# Substitutions in a minibinder against a Domibacillus Mrr domain protein

A tryptophan on a strand, flanked by aliphatic side chains and charged groups, marks this site on the restriction endonuclease type IV Mrr domain-containing protein from Domibacillus. A 74-residue minibinder meets the site with its second helix. All structures here are modeled, so every effect on binding is a prediction and not a measurement.

Target sequence: MPISLDRLKVPDEFVLTQEEVIEAVTDYFIKHGWTVQIEAASGGHDLVADKQEWNAYIKCKGSRGKRQQEGMVYDNTQLRGNTGDQIEKLIRAQGEAENPSLFIMANPGLDRMKWVVSKLETGLDKLDIIRMWIYPDRTIKWDIPAHLLRIARKLGIEKN

Starting binder: MEELLMQIESIYKEAEGIGIPNLKLRQQVAIDNMKDYGLDDLAKEFAEELKKAKTKEEKIKLAKKMIKTIKEKM

This is the structural model for those sequences.
């Protein structure tokens, strides 16, 4: 259920829609030499990028829905559900990918989102899932499992 | 080369014990790292063999072949 920003105990630092996250991710990957395609999927948009022989599967979520009234954001239950959806889709992609691939969940770099994802950090690292944090100024911060750092950097994915 | 060998040995030691959730990706990363050691032709060959490996057992067998091959070049 969406919630008004003023009903949160601590207001979100900023708000990003899924489309704004997708735009930032697309711009980042294109800038760093990837070709990006948006694939329609049941329940949302999936980004697939390719560079050299590698693919990147990127699942993006925002902190509010495009159709929601201004000043409304996802509540914590929706954020957890969205996070679960991202992870489930990335695990499916891991089973289906034919080329060497990276698996990335991209979200607004809000404290609420980081709190939800931080509870999963060890599991996400073991599942080879990269976290990409998007900010309104298009700043990007990364949490990359240690064993993926070298290949990520070769492919233009940077550590904060 | 010793760092590459350690990486590959670690991957397959874990796979034989507790298991690794995404063994294929870990192998793909290790194969790509072979290019850093001038082993591009072998990396290409092992990448094709990995595509053909359908079972966990086949992937582990390939890992043992990779370890042996790398040791012979040290």
């Amino acid at each position: 259920m969406p919630i008004s920003l003023d009903r949160l105990k601590v207001p979100d630092e900023f708000v990003l829609t899924q489309e704004e996250v997708i735009e930032a991710v697309t711009d980042y990957f294109i800038k760093h030499g990837w070709t990006v395609q948006i694939e329609a999927a049941s329940g949302g948009h999936d980004l697939v990028a390719d560079k050299q022989e590698w693919n990147a599967y990127i699942k993006c979520k925002g902190s509010r829905g495009k159709r929601q009234q201004e000043g409304m954001v996802y509540d914590n239950t929706q954020l957890r559900g969205n996070t679960g959806d991202q992870i489930e889709k990335l695990i499916r992609a891991q089973g289906e990918a034919e080329n060497p691939s990276l698996f990335i969940m991209a979200n607004p770099g809000l404290d609420r989102m980081k709190w939800v994802v931080s509870k999963l950090e060890t599991g996400l690292d073991k599942l080879d899932i990269i976290r990409m944090w998007i900010y309104p100024d298009r700043t990007i911060k990364w949490d990359i499992p240690a064993h993926l750092l070298r290949i990520a950097r070769k492919l233009g994915i940077e550590k904060n | 080369m010793e760092e590459l060998l350690m990486q590959i040995e670690s991957i397959y030691k874990e796979a034989e014990g507790i298991g690794i959730p995404n063994l294929k990706l870990r192998q793909q990363v290790a194969i790509d790292n072979m290019k850093d050691y001038g082993l591009d032709d072998l990396a290409k060959e092992f990448a094709e063999e990995l595509k053909k490996a359908k079972t966990k057992e086949e992937k582990i067998k390939l890992a043992k072949k990779m370890i042996k091959t790398i040791k012979e070049k040290m």

Every substitution is in the binder, and each variant is built on the best design so far.

## Variant 1: asparagine 22 to proline, arginine 26 to glutamine

Binder Asn22 rests against target Gln94 and hydrogen bonds to target Asp128. Binder Arg26 forms a salt bridge with that same aspartate and a hydrogen bond with target His147.

The variant underperforms the starting design in silico and is set aside. It has no reliable placement on the target. Proline may disturb the helix and glutamine removes a positive charge, but their effects cannot be separated.

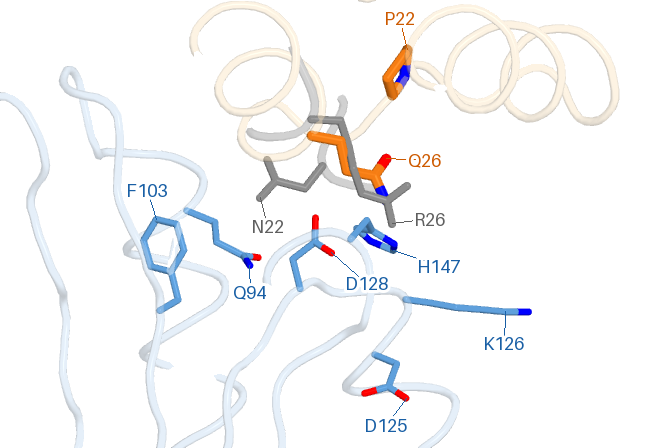
Asparagine 22 to proline and arginine 26 to glutamine, with old side chains in gray, new ones in orange, and target residues including Gln94, Asp128 and His147 in blue. Only one of the repeated predictions is pictured each time, with dashes for its possible hydrogen bonds; the description keeps to bonds found in a majority of the models.

## Variant 2: asparagine 22 to glutamate, lysine 24 to glutamate

Binder Asn22 contacts target Gln94 and Asp128, while binder Lys24 only grazes target Ala97 and Glu98.

Predicted affinity falls, so the starting design stays. The bound arrangement is uncertain, though repulsion is a plausible cause, since both new carboxylates replace side chains near acidic target residues.

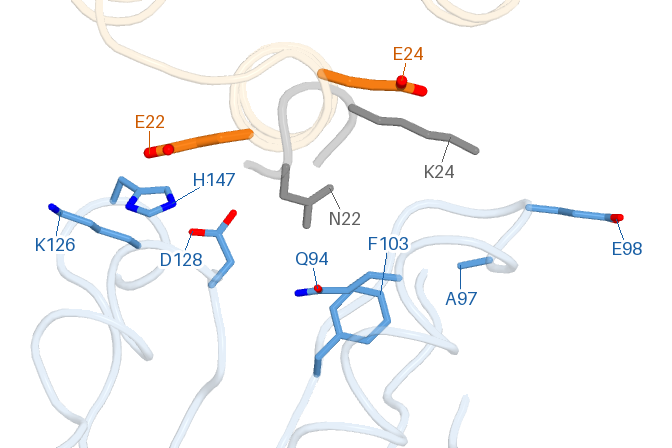
Asparagine 22 to glutamate and lysine 24 to glutamate, with target Gln94, Ala97, Glu98 and Asp128.

## Variant 3: glycine 17 to asparagine, leucine 25 to valine

Gly17, in the binder's first helix, makes no lasting contact with the target. Binder Leu25 nestles among target Trp54, Phe103, Asp128 and Leu148.

This variant is predicted to bind more tightly, and both substitutions carry forward. Asn17 stays off the interface, and Val25 keeps only the Asp128 contact. Binder Pro21 shifts from target Leu127 to Gln94 and Gly95, while binder Asn22 picks up Leu127. The gain could reflect this shift or a steadier helix without glycine, and the contacts do not settle which.

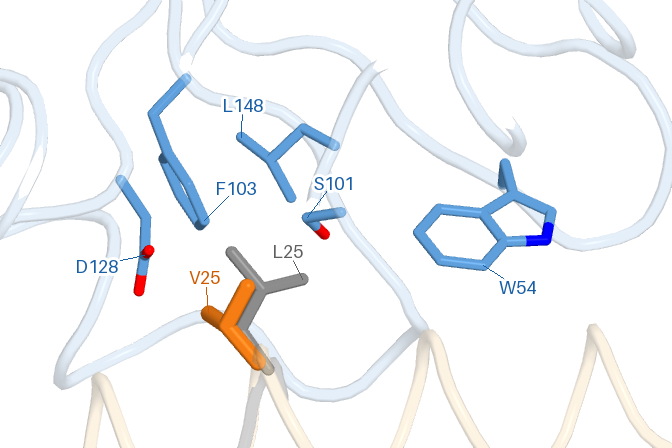
Leucine 25 to valine, with target Trp54, Phe103, Asp128 and Leu148.

## Variant 4: asparagine 22 to lysine

Binder Asn22 now hydrogen bonds to target Gln94, Asp128 and the backbone of Leu127.

Predicted affinity falls sharply, and asparagine stays. No dependable complex emerges. Although lysine's charge complements Asp128, its long chain probably cannot reproduce the close hydrogen bonding of an amide, which both donates and accepts.

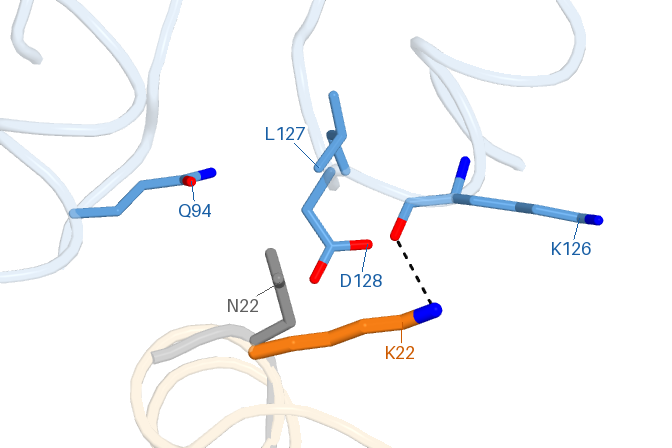
Asparagine 22 to lysine, with target Gln94, Lys126, Leu127 and Asp128.

## Variant 5: glutamate 3 to serine, lysine 24 to tryptophan

Binder Glu3 brushes target Arg150, and binder Lys24 hydrogen bonds to the backbone of target Ala97.

The pair is predicted to be strongly deleterious and is dropped. The binder's position is unresolved. A rigid indole may fit poorly where flexible lysine reaches the target loop, although Ser3 could also contribute.

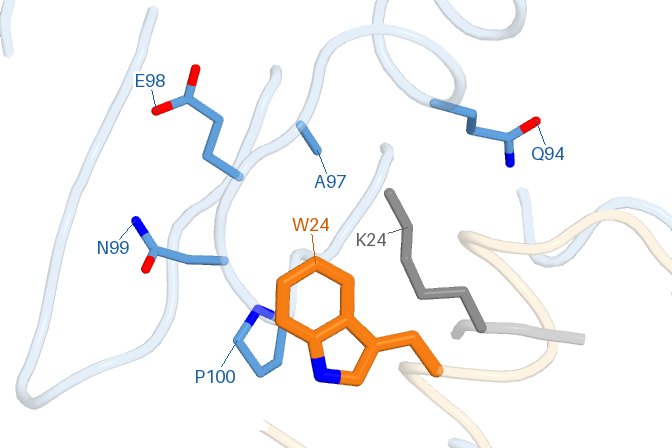
Lysine 24 to tryptophan, with target Ala97, Glu98, Asn99 and Pro100.

## Variant 6: arginine 26 to methionine

Binder Arg26 pairs with target Asp128, lies against target His147, and hydrogen bonds to both that histidine and the backbone of target Lys126.

The variant is predicted to bind much more weakly, so arginine remains. The binder no longer finds a clear position. Methionine offers a long side chain without charge or hydrogen bond donors, which suggests that the guanidinium group is what matters here.

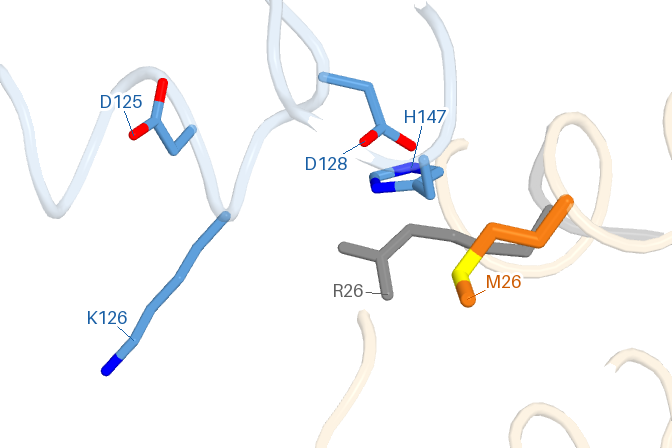
Arginine 26 to methionine, with target Lys126, Asp128 and His147.

## Variant 7: lysine 24 to histidine, aspartate 36 to tyrosine

Binder Lys24 reaches the backbone of target Ala97, and binder Asp36 forms salt bridges with target Arg150 and Lys154.

In silico, this variant underperforms by a wide margin and is not kept. Its modeled complex is too uncertain to read. Histidine may fall short of the loop, and tyrosine replaces a charge with bulk, but neither can be blamed alone.

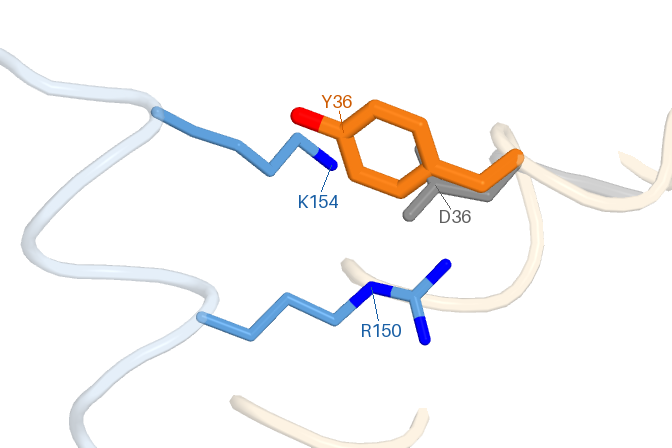
Aspartate 36 to tyrosine, with the variant laid onto the earlier design's pose beside target Arg150 and Lys154.

## Variant 8: asparagine 22 to glutamine, glutamine 27 to methionine

Binder Asn22 hydrogen bonds to target Gln94, Asp128 and the Leu127 backbone. Binder Gln27 has no consistent partner on the target.

Predicted affinity rises, making this the best design so far. Gln22 keeps a hydrogen bond to Gln94 and leans on Leu127, while Met27 remains outside the interface. Binder Lys24 gains a hydrogen bond to the Gln94 backbone and binder Asn33 meets target Arg150, though binder Pro21 and Val25 draw away from target Gly95 and Asp128, respectively. Retaining an amide probably suits position 22, and methionine may favor the helix, but the credit belongs to the pair.

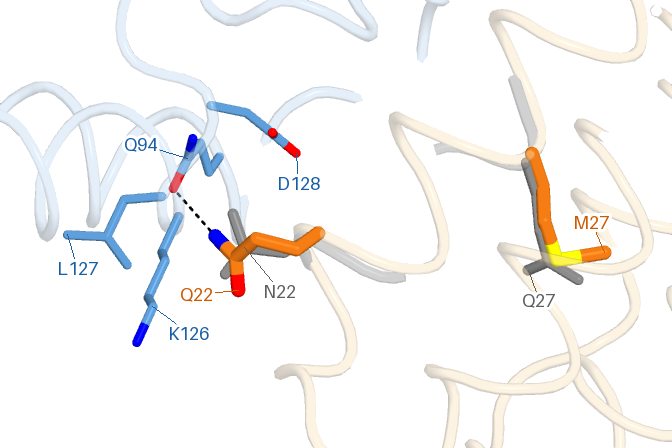
Asparagine 22 to glutamine and glutamine 27 to methionine, with target Gln94, Leu127 and Asp128.

## Variant 9: arginine 26 to tyrosine, tyrosine 37 to tryptophan

Binder Arg26 still links target Lys126, Asp128 and His147. Binder Tyr37 makes only glancing contact with target Arg150.

A steep fall in predicted affinity rules out the pair, and the binding geometry is ill defined. Loss of the arginine's polar network is the likelier cause, given variant 6, though Trp37 may add to it.

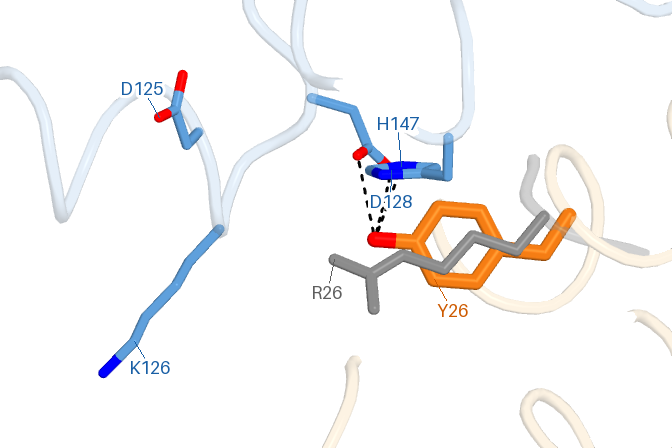
Arginine 26 to tyrosine, with target Asp125, Lys126, Asp128 and His147.

## Variant 10: aspartate 32 to histidine

Binder Asp32 touches target Trp54 and Ile151 and forms a salt bridge with target Lys154, but it also sits near the like charge of target Glu53.

The substitution is predicted to be deleterious, and aspartate stays. His32 hydrogen bonds to Glu53 and Trp54 and preserves the packing. However, the salt bridge disappears, as does the contact between binder Asn33 and target Arg150. Pairing with Lys154 appears to be worth more than relieving the repulsion.

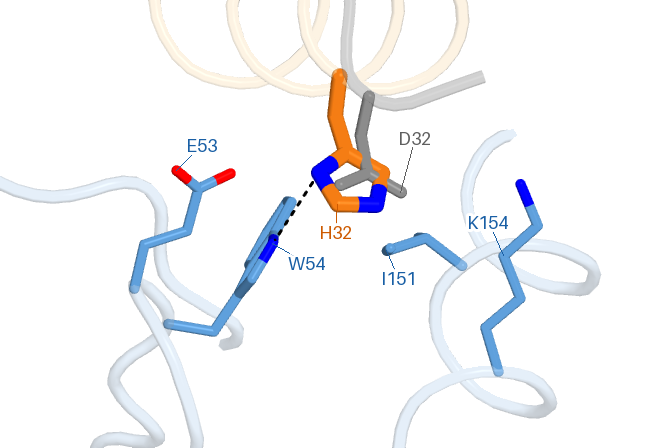
Aspartate 32 to histidine, with target Glu53, Trp54, Ile151 and Lys154.

## Variant 11: valine 25 to leucine

In the best design so far, binder Val25 only skims target Ser101, Phe103, Asp128 and Leu148.

With leucine restored, the variant is predicted to bind far more tightly and carries forward. Leu25 reaches target Trp54, Asp128 and Leu148, and binder Asn33 gains a hydrogen bond to target Lys154. Binder Lys24 gives up the target Gln94 backbone, and binder Asp32 leaves Trp54.

Leucine's extra carbon probably fills a largely hydrophobic hollow that valine leaves open, and leucine also favors helices. The gain in variant 3 may therefore have come despite valine, although the surrounding sequence differs.

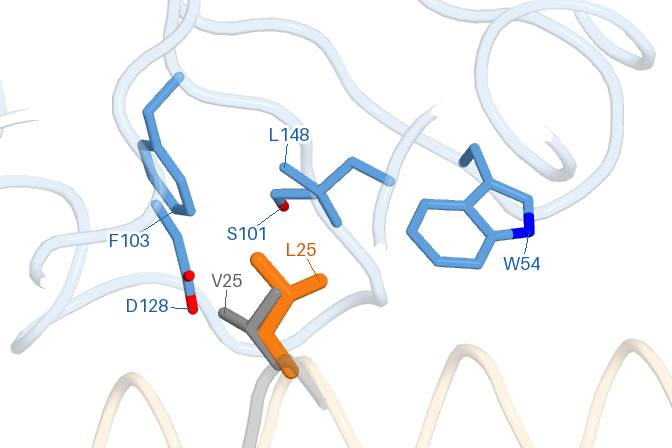
Valine 25 to leucine, with target Trp54, Phe103, Asp128 and Leu148.

## Variant 12: arginine 26 to tyrosine

Binder Arg26 holds its salt bridge to target Asp128 and its hydrogen bonds to target His147 and the Lys126 backbone.

Tyrosine underperforms arginine in silico and is not adopted. The ring lies against Asp128 and His147 and hydrogen bonds to the aspartate, but binder Pro21 and Gln22 lose target Gln94, and Gln22 no longer rests on target Leu127. A neutral hydroxyl seems unable to replace a charged group that serves several partners at once.

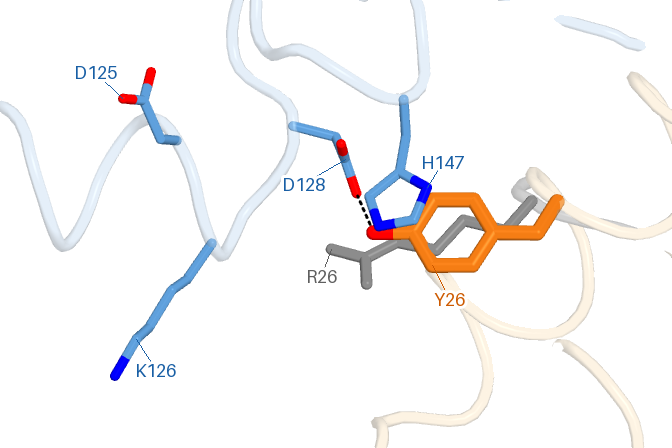
Arginine 26 to tyrosine, with target Lys126, Asp128 and His147.

## Variant 13: glutamine 28 to tyrosine, aspartate 36 to leucine

Binder Gln28 sits against target Pro100, and binder Asp36 pairs with target Arg150 and Lys154.

Together the substitutions are predicted to be neutral, so the best design so far stands. Tyr28 contacts target Trp54 as well as Pro100, while Leu36 lies along Arg150 without the salt bridges. Binder Asn33 loses its hold on Arg150 and Lys154. Added nonpolar contact may offset the lost polar interactions.

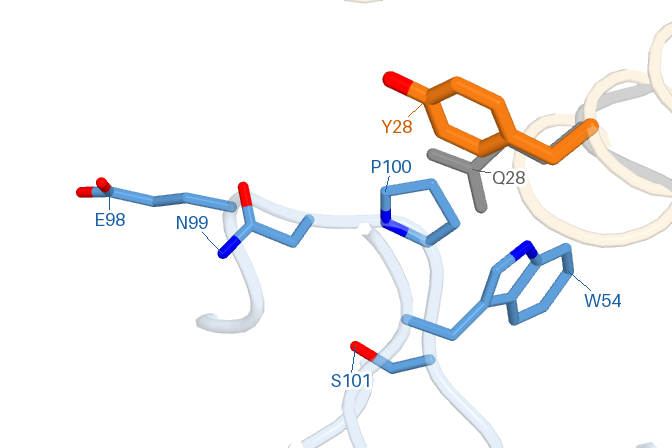
Glutamine 28 to tyrosine, with target Trp54, Asn99 and Pro100.

## Variant 14: valine 29 to glycine, asparagine 33 to tyrosine

Binder Val29 presses against target Ile151. Binder Asn33 touches target Arg150 and hydrogen bonds to target Lys154.

The variant is predicted to bind more weakly and is set aside. Gly29 loses Ile151, and Tyr33 keeps Arg150 but not the hydrogen bond. New contacts elsewhere, including a salt bridge from binder Asp32 to Arg150, apparently do not compensate. Glycine may both leave a gap and loosen the helix, though its effect is not isolated.

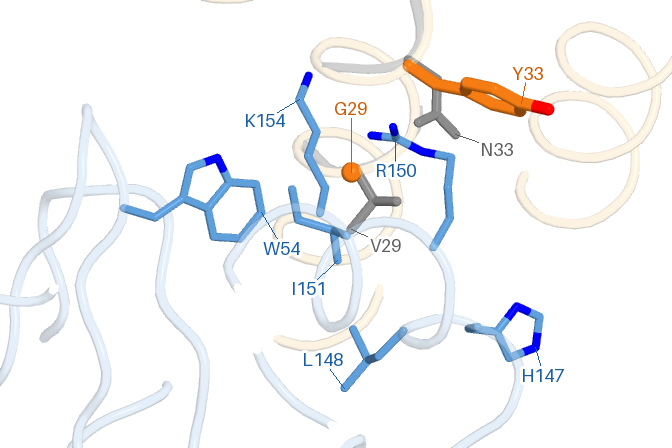
Valine 29 to glycine and asparagine 33 to tyrosine, with target Trp54, Arg150, Ile151 and Lys154.

## Variant 15: glutamine 22 to arginine, leucine 25 to valine

Binder Gln22 hydrogen bonds to target Gln94 and the Leu127 backbone. Binder Leu25 fits among target Trp54, Asp128 and Leu148.

Predicted affinity falls a long way, and neither substitution is kept. Arg22 bonds to the backbone of target Lys126 and abandons Gln94, while Val25 retains only Asp128. Binder Asn33 also loses its bond to target Lys154. Both substitutions plausibly contribute, in line with variants 4 and 11.

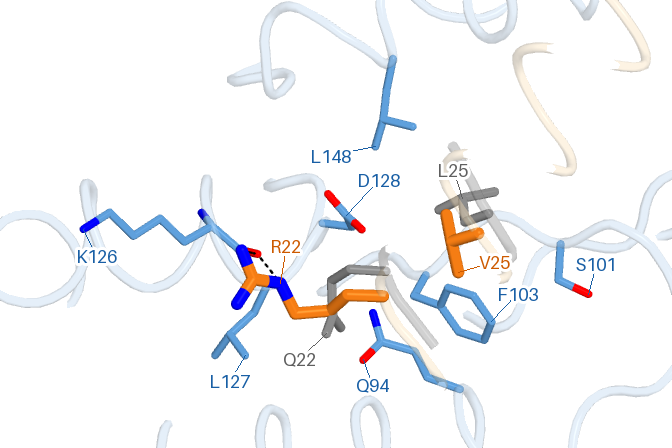
Glutamine 22 to arginine and leucine 25 to valine, with target Gln94, Lys126, Leu127, Asp128 and Leu148.

## Variant 16: glutamate 3 to leucine, lysine 35 to tryptophan

Binder Glu3 is in marginal contact with target Arg150, and binder Lys35 forms a salt bridge with target Glu53.

This variant greatly underperforms in silico and is dropped. Neither new side chain engages the target consistently, and the hydrogen bond from binder Asn33 to target Lys154 disappears. Lost charge complementarity is a reasonable explanation, but each substitution's share is unknown.

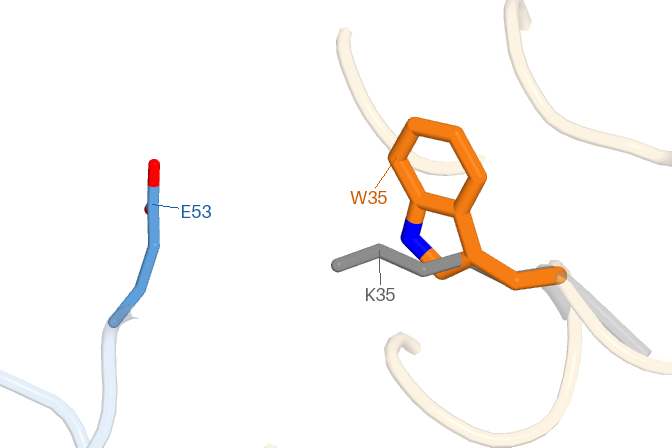
Lysine 35 to tryptophan, with target Glu53.

## The final design and what the target favors

Variant 11 is the best overall and is predicted to bind far more tightly than the starting design. It carries glycine 17 to asparagine, asparagine 22 to glutamine and glutamine 27 to methionine, with the original Leu25 restored.

Final binder: MEELLMQIESIYKEAENIGIPQLKLRMQVAIDNMKDYGLDDLAKEFAEELKKAKTKEEKIKLAKKMIKTIKEKM

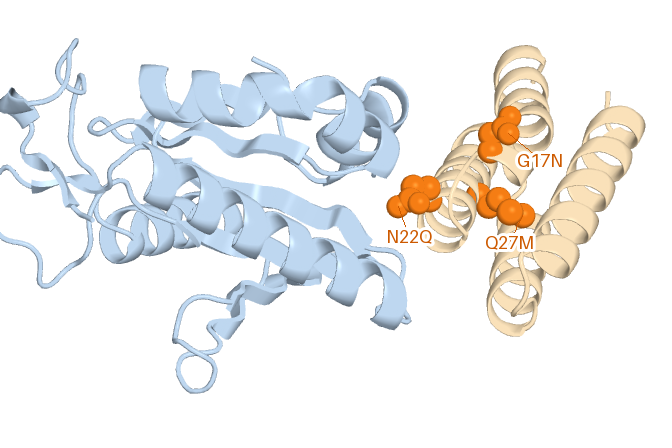
The final complex, with the target in pale blue, the binder in pale orange, and side chains that differ from the start as orange spheres.

The predictions favor a binder helix with a hydrophobic center and matched polar groups on either side. The clearest preferences are arginine at binder position 26, facing target Asp128 and His147, and leucine at 25, reaching target Trp54 and Leu148. Position 22 favors a neutral amide beside target Gln94 and Leu127, and position 32 favors aspartate over histidine opposite target Lys154.

Paired substitutions give less direct support for keeping binder Lys24 near target Ala97, binder Val29 on target Ile151, binder Asn33 near target Lys154 and binder Lys35 opposite target Glu53. Positions 28 and 36 allow some latitude, accepting tyrosine and leucine together.

The predictions argue against a charge or proline at 22, a shorter side chain at 25, a neutral replacement at 26 and glycine at 29. They also discourage trading the binder's interfacial charges for aromatic rings, since predicted affinity falls in every variant that does so.